Side-chain preferences of a minibinder against sulfurtransferase TusB

The surface covered by the binder on Hahella sulfurtransferase TusB combined a helix near the target's C-terminus, the strand and tail that followed it, and neighbouring residues from earlier in the chain. A 70-residue minibinder lay across this surface with two helices. All structures and binding outcomes described here were computed from modelled interfaces, and none was measured.

Target sequence: MTTLHIFNQGTLQSALLQRCIETMSHKDALIFIEDGVVWATDSPLTSQLLGKAPQNAGIYVLSEDLGARGLSELKAESVAVVDYNGFVELTEQSQNTLSWF

Starting binder sequence: SEIIIKLIRKAEEAEQDLFQALKEAIKFVRKEFGGKDAEEEKKKLVQNFLKEAKEIQKFKNALEELLASQ

A model of the two together, with the target as the first chain:
Amino acid sequence: MTTLHIFNQGTLQSALLQRCIETMSHKDALIFIEDGVVWATDSPLTSQLLGKAPQNAGIYVLSEDLGARGLSELKAESVAVVDYNGFVELTEQSQNTLSWF
Amino acid sequence: SEIIIKLIRKAEEAEQDLFQALKEAIKFVRKEFGGKDAEEEKKKLVQNFLKEAKEIQKFKNALEELLASQ
Repeated sequence: MTTLHIFNQGTLQSALLQRCIETMSHKDALIFIEDGVVWATDSPLTSQLLGKAPQNAGIYVLSEDLGARGLSELKAESVAVVDYNGFVELTEQSQNTLSWF
Repeated sequence: SEIIIKLIRKAEEAEQDLFQALKEAIKFVRKEFGGKDAEEEKKKLVQNFLKEAKEIQKFKNALEELLASQ
């Protein structure tokens, strides 16, 4: 059973992201939206936390929100960019959702 | 308290139901729309889902604060 994790909190909520990652199962997906897109940028803290995700889990960021915040050029290689069509596909591929708002 | 915990679980169930409704609505749009019209409608559906999921989370947060205050 696969879960789509949706995370919208910024860097002040690193404990919430750690909890999200600890909750992820093998093959789950995590998408960063809104202020959460800061976690898609290349930094030591981001690398540390995202490195704890299950190996086969997909980690994504919504391009619209990344672009709206001017962060597209700072995106970490380990995070895949999706648009709303990609978000729709993640929704269709997932059996459940967990929101980390 | 057990009552507050049950209400939190009901809010979680509501989010899952909303997510399943989103998935069914996306299927409908695929059948009834084409091209850019379908893309725009699916985007609206995802945006509406996110809006409602945030309201559910606000309610869950209020219940969690109430639980912590007992």

Each variant was made from, and compared with, the best design so far, termed the reference. Mutations always refer to the binder.

1. The first variant, Phe19Tyr/Lys23His/Lys43Ile, altered both helices. Phe19 had rested against target Thr91, Ser94, Asn96 and Thr97; Lys23 had touched Thr91 and Glu92 and hydrogen-bonded to the Ser94 backbone; Lys43 had lain against Tyr84. The resulting protein was predicted to be a far looser binder than the reference. It could not be placed reliably on the target, so no new contacts could be assigned and no single mutation blamed.

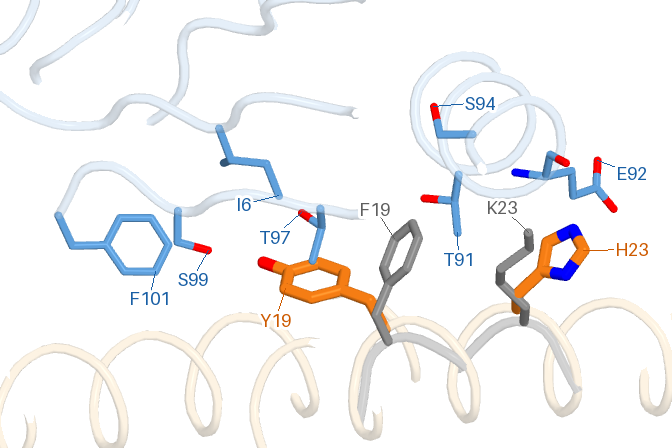
Lys23His and Phe19Tyr overlaid on the earlier pose near target Thr91, Glu92, Ser94 and Thr97, with old side chains in gray, new ones in orange and target residues in blue. Here and below, any dashes link polar atoms that lie close in one sampled model; the description keeps to bonds found in a majority of the models.

2. Glu15Thr/Leu22Arg/Ile26Glu changed the first helix. Glu15 had touched target Thr97 and hydrogen-bonded to the side chain and backbone of Ser99, Leu22 had contacted Thr91, and Ile26 had covered Val88, Thr91 and Glu92. As a result of these mutations, much of the predicted affinity was lost. The binding mode was again uncertain. Placing charges at two nonpolar contact positions may have been costly, although neither change was isolated.

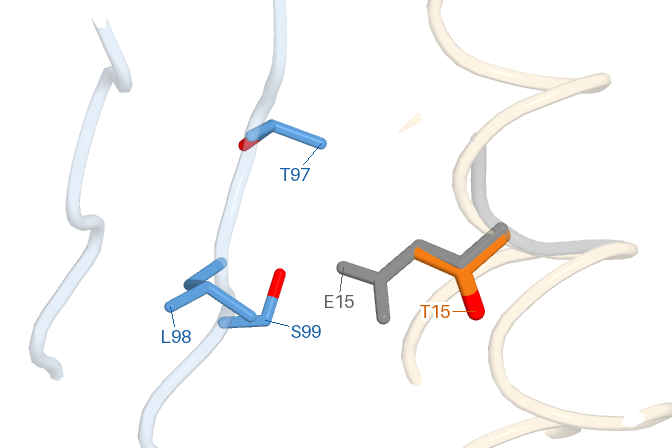
Glu15Thr overlaid on the earlier pose beside target Thr97, Leu98 and Ser99.

3. Lys42Val replaced a second-helix lysine that had leaned on target Val88. Against the target, this form was computed to perform worse than the reference. Valine still reached Val88, but binder Leu22 lost its contact with Thr91. A short, β-branched residue may have suited this helical position less well than the long, flexible lysine.

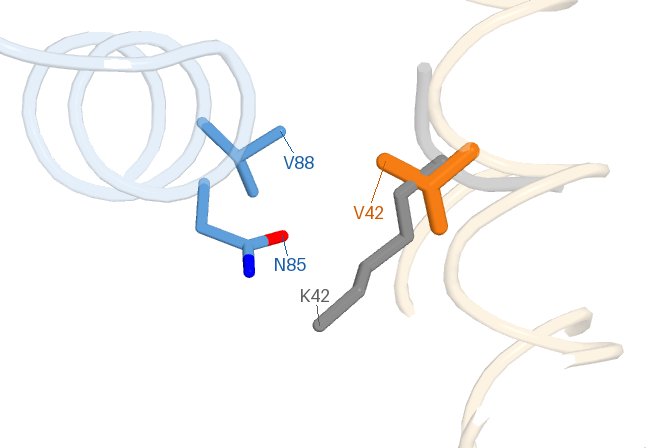
Lys42Val with target Asn85 and Val88.

4. Val46Ile added one carbon to a side chain that had sat against target Tyr84 and Phe87. The mutation made predicted binding stronger. Isoleucine kept both aromatic contacts and also reached Val88, probably filling this hydrophobic patch more completely. Val46Ile was carried forward in the new reference.

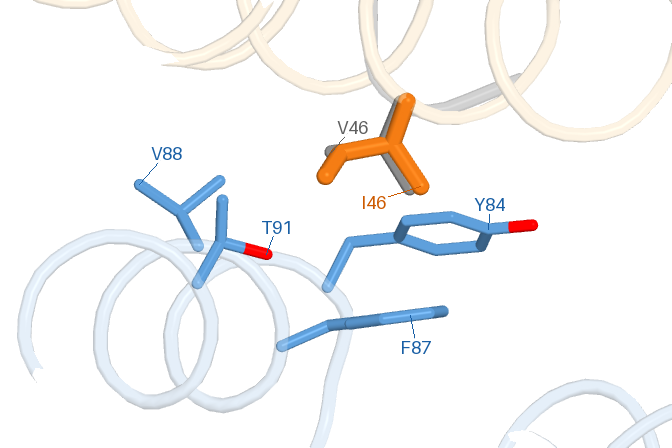
Val46Ile with target Tyr84, Phe87, Val88 and Thr91.

5. Phe49Leu concerned a residue that had only grazed target Ile6 and Thr97. In the model, the variant looked like a much worse binder than the reference. Leu49 made no consistent target contact. Binder Phe19 left Ser94 and Asn96 and gained Ile6, while Glu15 no longer lay against Thr97; a new hydrogen bond from Gln47 to target Tyr84 did not compensate. The ring at position 49 may therefore have supported neighbouring interface residues.

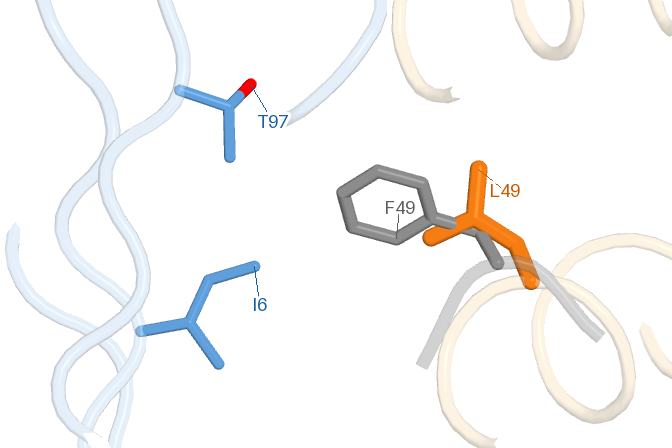
Phe49Leu with target Ile6 and Thr97.

6. Glu39Ala was evaluated next, at a position that had contacted target Asn85. The resulting binder was expected to hold the target about as tightly as the reference. Alanine only brushed Asn85, which suggested that the original contact contributed little. The mutation was not retained.

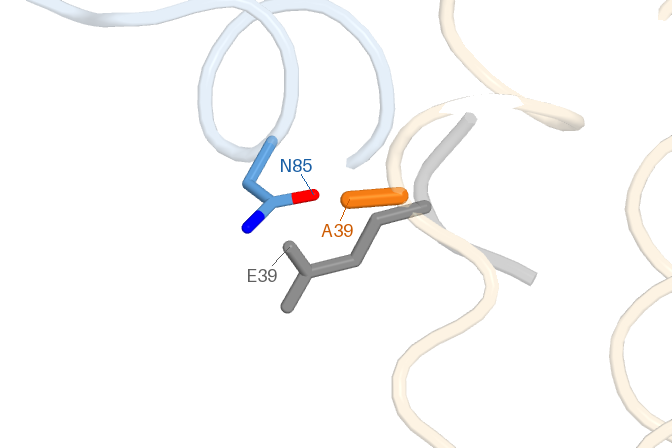
Glu39Ala beside target Asn85.

7. Phe19Leu removed the aromatic ring that had spanned target Thr91, Ser94, Asn96 and Thr97. As a result, predicted affinity fell sharply. Leucine reached only Asn96 and Thr97. Binder Glu15 and Ile26 also lost their packing against Thr97 and Thr91, respectively, and Gln20 lost its hydrogen bond to the target Gln95 backbone. The broad ring apparently helped to seat much of the first helix.

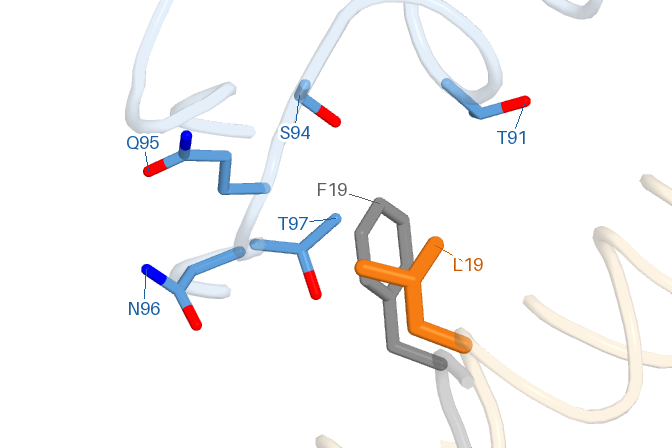
Phe19Leu with target Thr91 and Ser94 to Thr97.

8. Glu15Ser shortened the residue that had touched target Thr97 and formed hydrogen bonds with Ser99. In the prediction, this form performed on a par with the reference, which was kept. Serine made only marginal contact with Thr97 and neither hydrogen bond. Those bonds were probably worth little, as is common when water can satisfy the same polar groups.

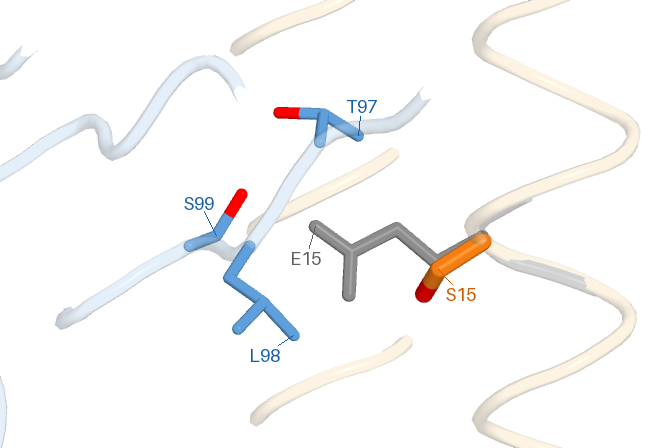
Glu15Ser with target Thr97, Leu98 and Ser99.

9. Glu39Asp/Lys43Glu/Leu50Tyr altered the second helix. In the reference, Glu39 touched target Asn85, Lys43 lay against Tyr84 and formed a salt bridge with Glu64, and Leu50 nestled among Ile6, Ile33 and Phe87. The mutations made computed binding much weaker. Asp39 scarcely reached Asn85, and Glu43 kept Tyr84 but lost the salt bridge. Tyr50 retained Ile33, exchanged Ile6 and Phe87 for Glu34 and Phe101, and hydrogen-bonded to Glu34. Both the charge reversal and a poor fit of tyrosine in the leucine's site were plausible causes.

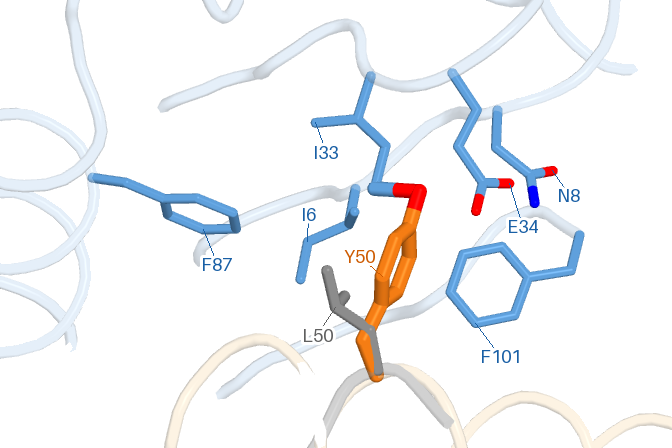
Leu50Tyr with target Ile6, Ile33, Glu34, Phe87 and Phe101.

10. Ile26Asp introduced a carboxylate where isoleucine had covered target Val88, Thr91 and Glu92. The variant looked like a far poorer binder than the reference in the model. Aspartate packed only against Val88 and lay close to the like-charged Glu92. Lost nonpolar contact and repulsion probably outweighed two new hydrogen bonds, from binder Lys23 to the target Thr91 backbone and from binder Glu39 to target Asn85.

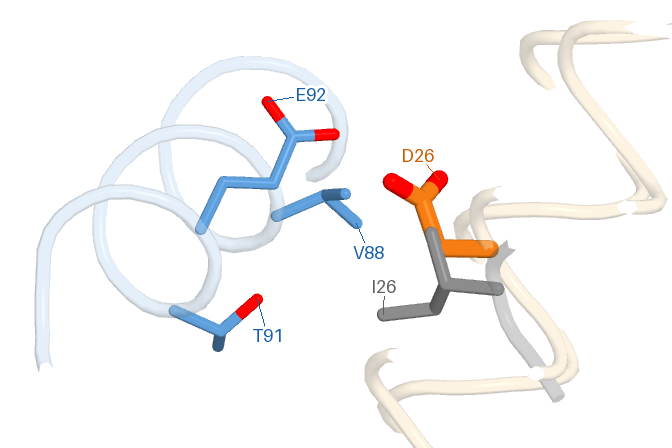
Ile26Asp with target Val88, Thr91 and Glu92.

11. Phe19Leu/Lys42Asn/Gln57Arg combined changes at the ring spanning target Thr91, Ser94, Asn96 and Thr97, the lysine on Val88 and the glutamine on Phe101. The product was predicted to bind far more loosely than the reference. Asn42 and Arg57 kept their partners, and Arg57 added a hydrogen bond to the Ser99 backbone. Leu19, however, touched only Thr97, and binder Glu15 and Gln16 lost their hydrogen bonds to the target backbone. Phe19Leu, already damaging alone, could have accounted for the result.

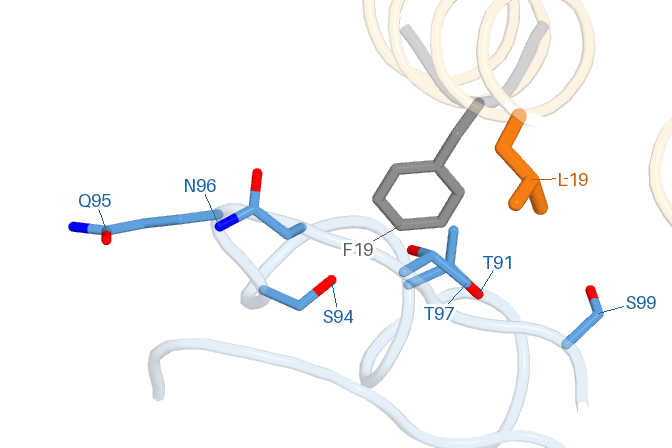
Phe19Leu with target Thr91, Ser94 to Thr97, and Ser99.

12. In Gln20Glu/Glu39Asp/Leu50Gln, the original residues had respectively hydrogen-bonded to the target Gln95 backbone, touched Asn85, and packed among Ile6, Ile33 and Phe87. With these changes, a large loss of affinity was predicted. Glu20 and Asp39 hardly met their partners, Gln50 retained only Ile33, and binder Ala53 parted from target Phe101. A polar amide in the hydrophobic site at position 50 was a likely liability, though the weakened contact at position 20 may also have mattered.

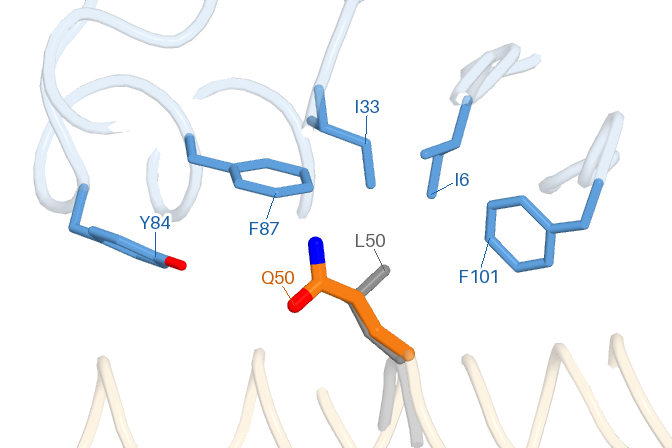
Leu50Gln with target Ile6, Ile33, Tyr84, Phe87 and Phe101.

13. Leu22Arg/Lys23His/Leu50Tyr brought together three previously sampled mutations. Leu22 had contacted target Thr91, Lys23 had engaged Glu92 and the Ser94 backbone, and Leu50 had met Ile6, Ile33 and Phe87. This form was computed to perform far worse than the reference, and no dependable pose emerged. Each mutation had appeared only in unfavourable combinations, so their individual costs remained unresolved.

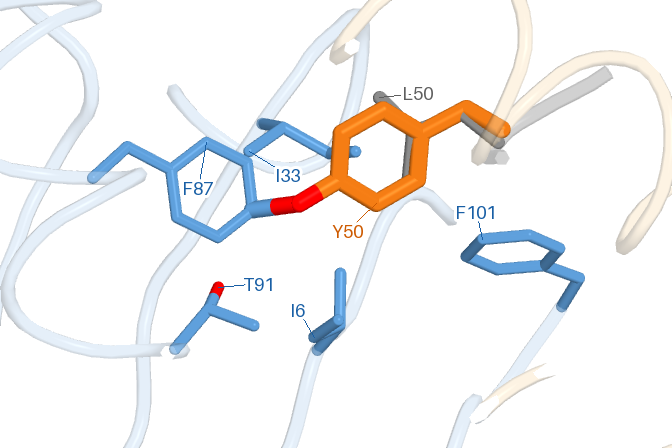
Leu50Tyr with target Ile6, Ile33, Phe87, Thr91 and Phe101.

14. Lys42Gly/Ile46Val/Gln47Ile altered the residues facing the target helix, where Lys42 had touched Val88, Ile46 had touched Tyr84, Phe87 and Val88, and Gln47 had touched Tyr84. The mutations made modelled binding much weaker, and the pose shifted. Gly42 had no stable contact, Val46 retained only Val88, and Ile47 met Tyr84 and Asn85. Binder Asp17 replaced Glu15 in hydrogen-bonding to target Ser99. Reduced bulk at positions 42 and 46, together with glycine's low helix propensity, may have unseated the second helix.

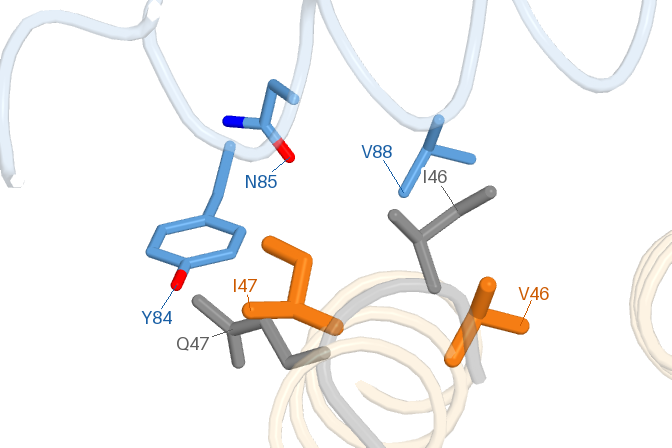
Ile46Val and Gln47Ile with target Tyr84, Asn85 and Val88, the earlier binder overlaid on the new pose.

15. Glu15Lys/Leu22Ile/Gln57Glu changed residues that had contacted target Thr97 and Ser99, Thr91, and Phe101, respectively. In the prediction, the variant looked like neither a better nor a worse binder than the reference, and it was not adopted. Lys15 still hydrogen-bonded to Ser99, and Glu57 touched both Ser99 and Phe101. Target Thr91 lost its contacts with binder residues 22 and 26 but gained Ile46. These positions appeared tolerant, although opposing effects could have cancelled.

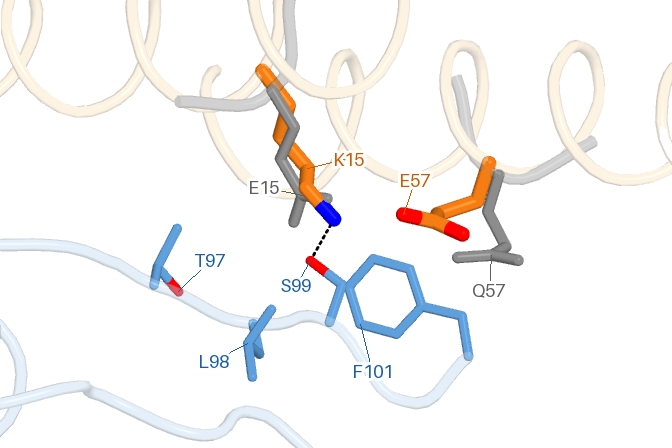
Glu15Lys and Gln57Glu with target Thr97, Leu98, Ser99 and Phe101.

16. Lys42Met/Ala53Val/Gln57Met was evaluated at one residue that had lain against target Val88 and two that had lain against Phe101. The resulting protein was predicted to be a tighter binder than the reference, and replaced it. All three contacts persisted, Met57 also reached Ser99, and binder Glu39 gained a hydrogen bond to target Asn85. Methionine probably preserved lysine's reach without its charge, while Val53 and Met57 offered Phe101 more nonpolar surface. The benefit could not be assigned to any one mutation.

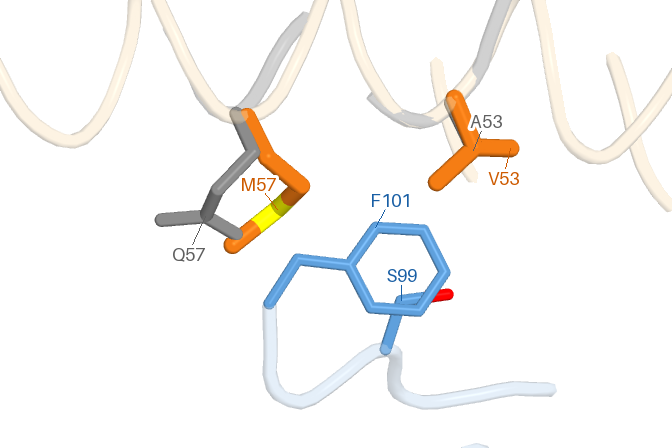
Gln57Met and Ala53Val with target Ser99 and Phe101.

The best design overall thus carried Lys42Met/Val46Ile/Ala53Val/Gln57Met. It was predicted to bind far better than the starting design, with a confidently modelled interface.

Final binder sequence: SEIIIKLIRKAEEAEQDLFQALKEAIKFVRKEFGGKDAEEEMKKLIQNFLKEVKEIMKFKNALEELLASQ

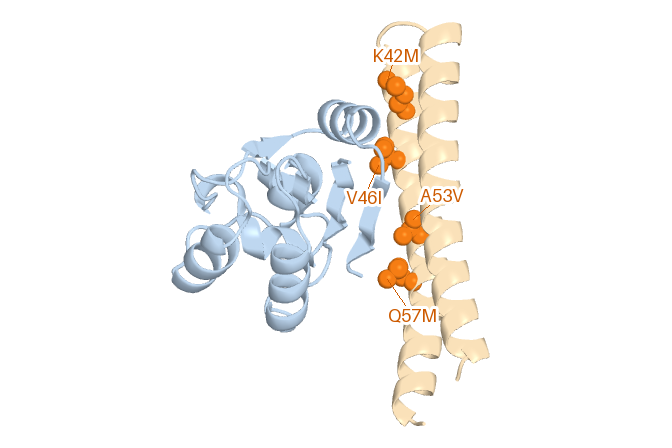
The final complex, with the target in pale blue, the binder in pale orange and side chains differing from the start as orange spheres.

Taken together, the predictions favoured well-fitted nonpolar side chains on both binder helices. Single mutations gave the clearest evidence: phenylalanine at position 19 against target Thr91 and Ser94 to Thr97, isoleucine at 26 and 46 against the target helix, and a supporting phenylalanine at 49. Combined mutations pointed, less certainly, to leucine at 50 against target Ile6, Ile33 and Phe87, a long side chain such as methionine at 42 against Val88, and valine and methionine at 53 and 57 against Phe101.

Binder Arg30, Lys43 and Lys54 formed salt bridges with target Glu92, Glu64 and Glu34, respectively, although none was tested alone. Positions 15 and 39 accepted small residues with little predicted change. The predictions argued against replacing either phenylalanine with leucine, shortening residues 42 or 46, placing an acidic residue at 26 beside target Glu92, and, more tentatively, putting a polar or bulkier residue at 50.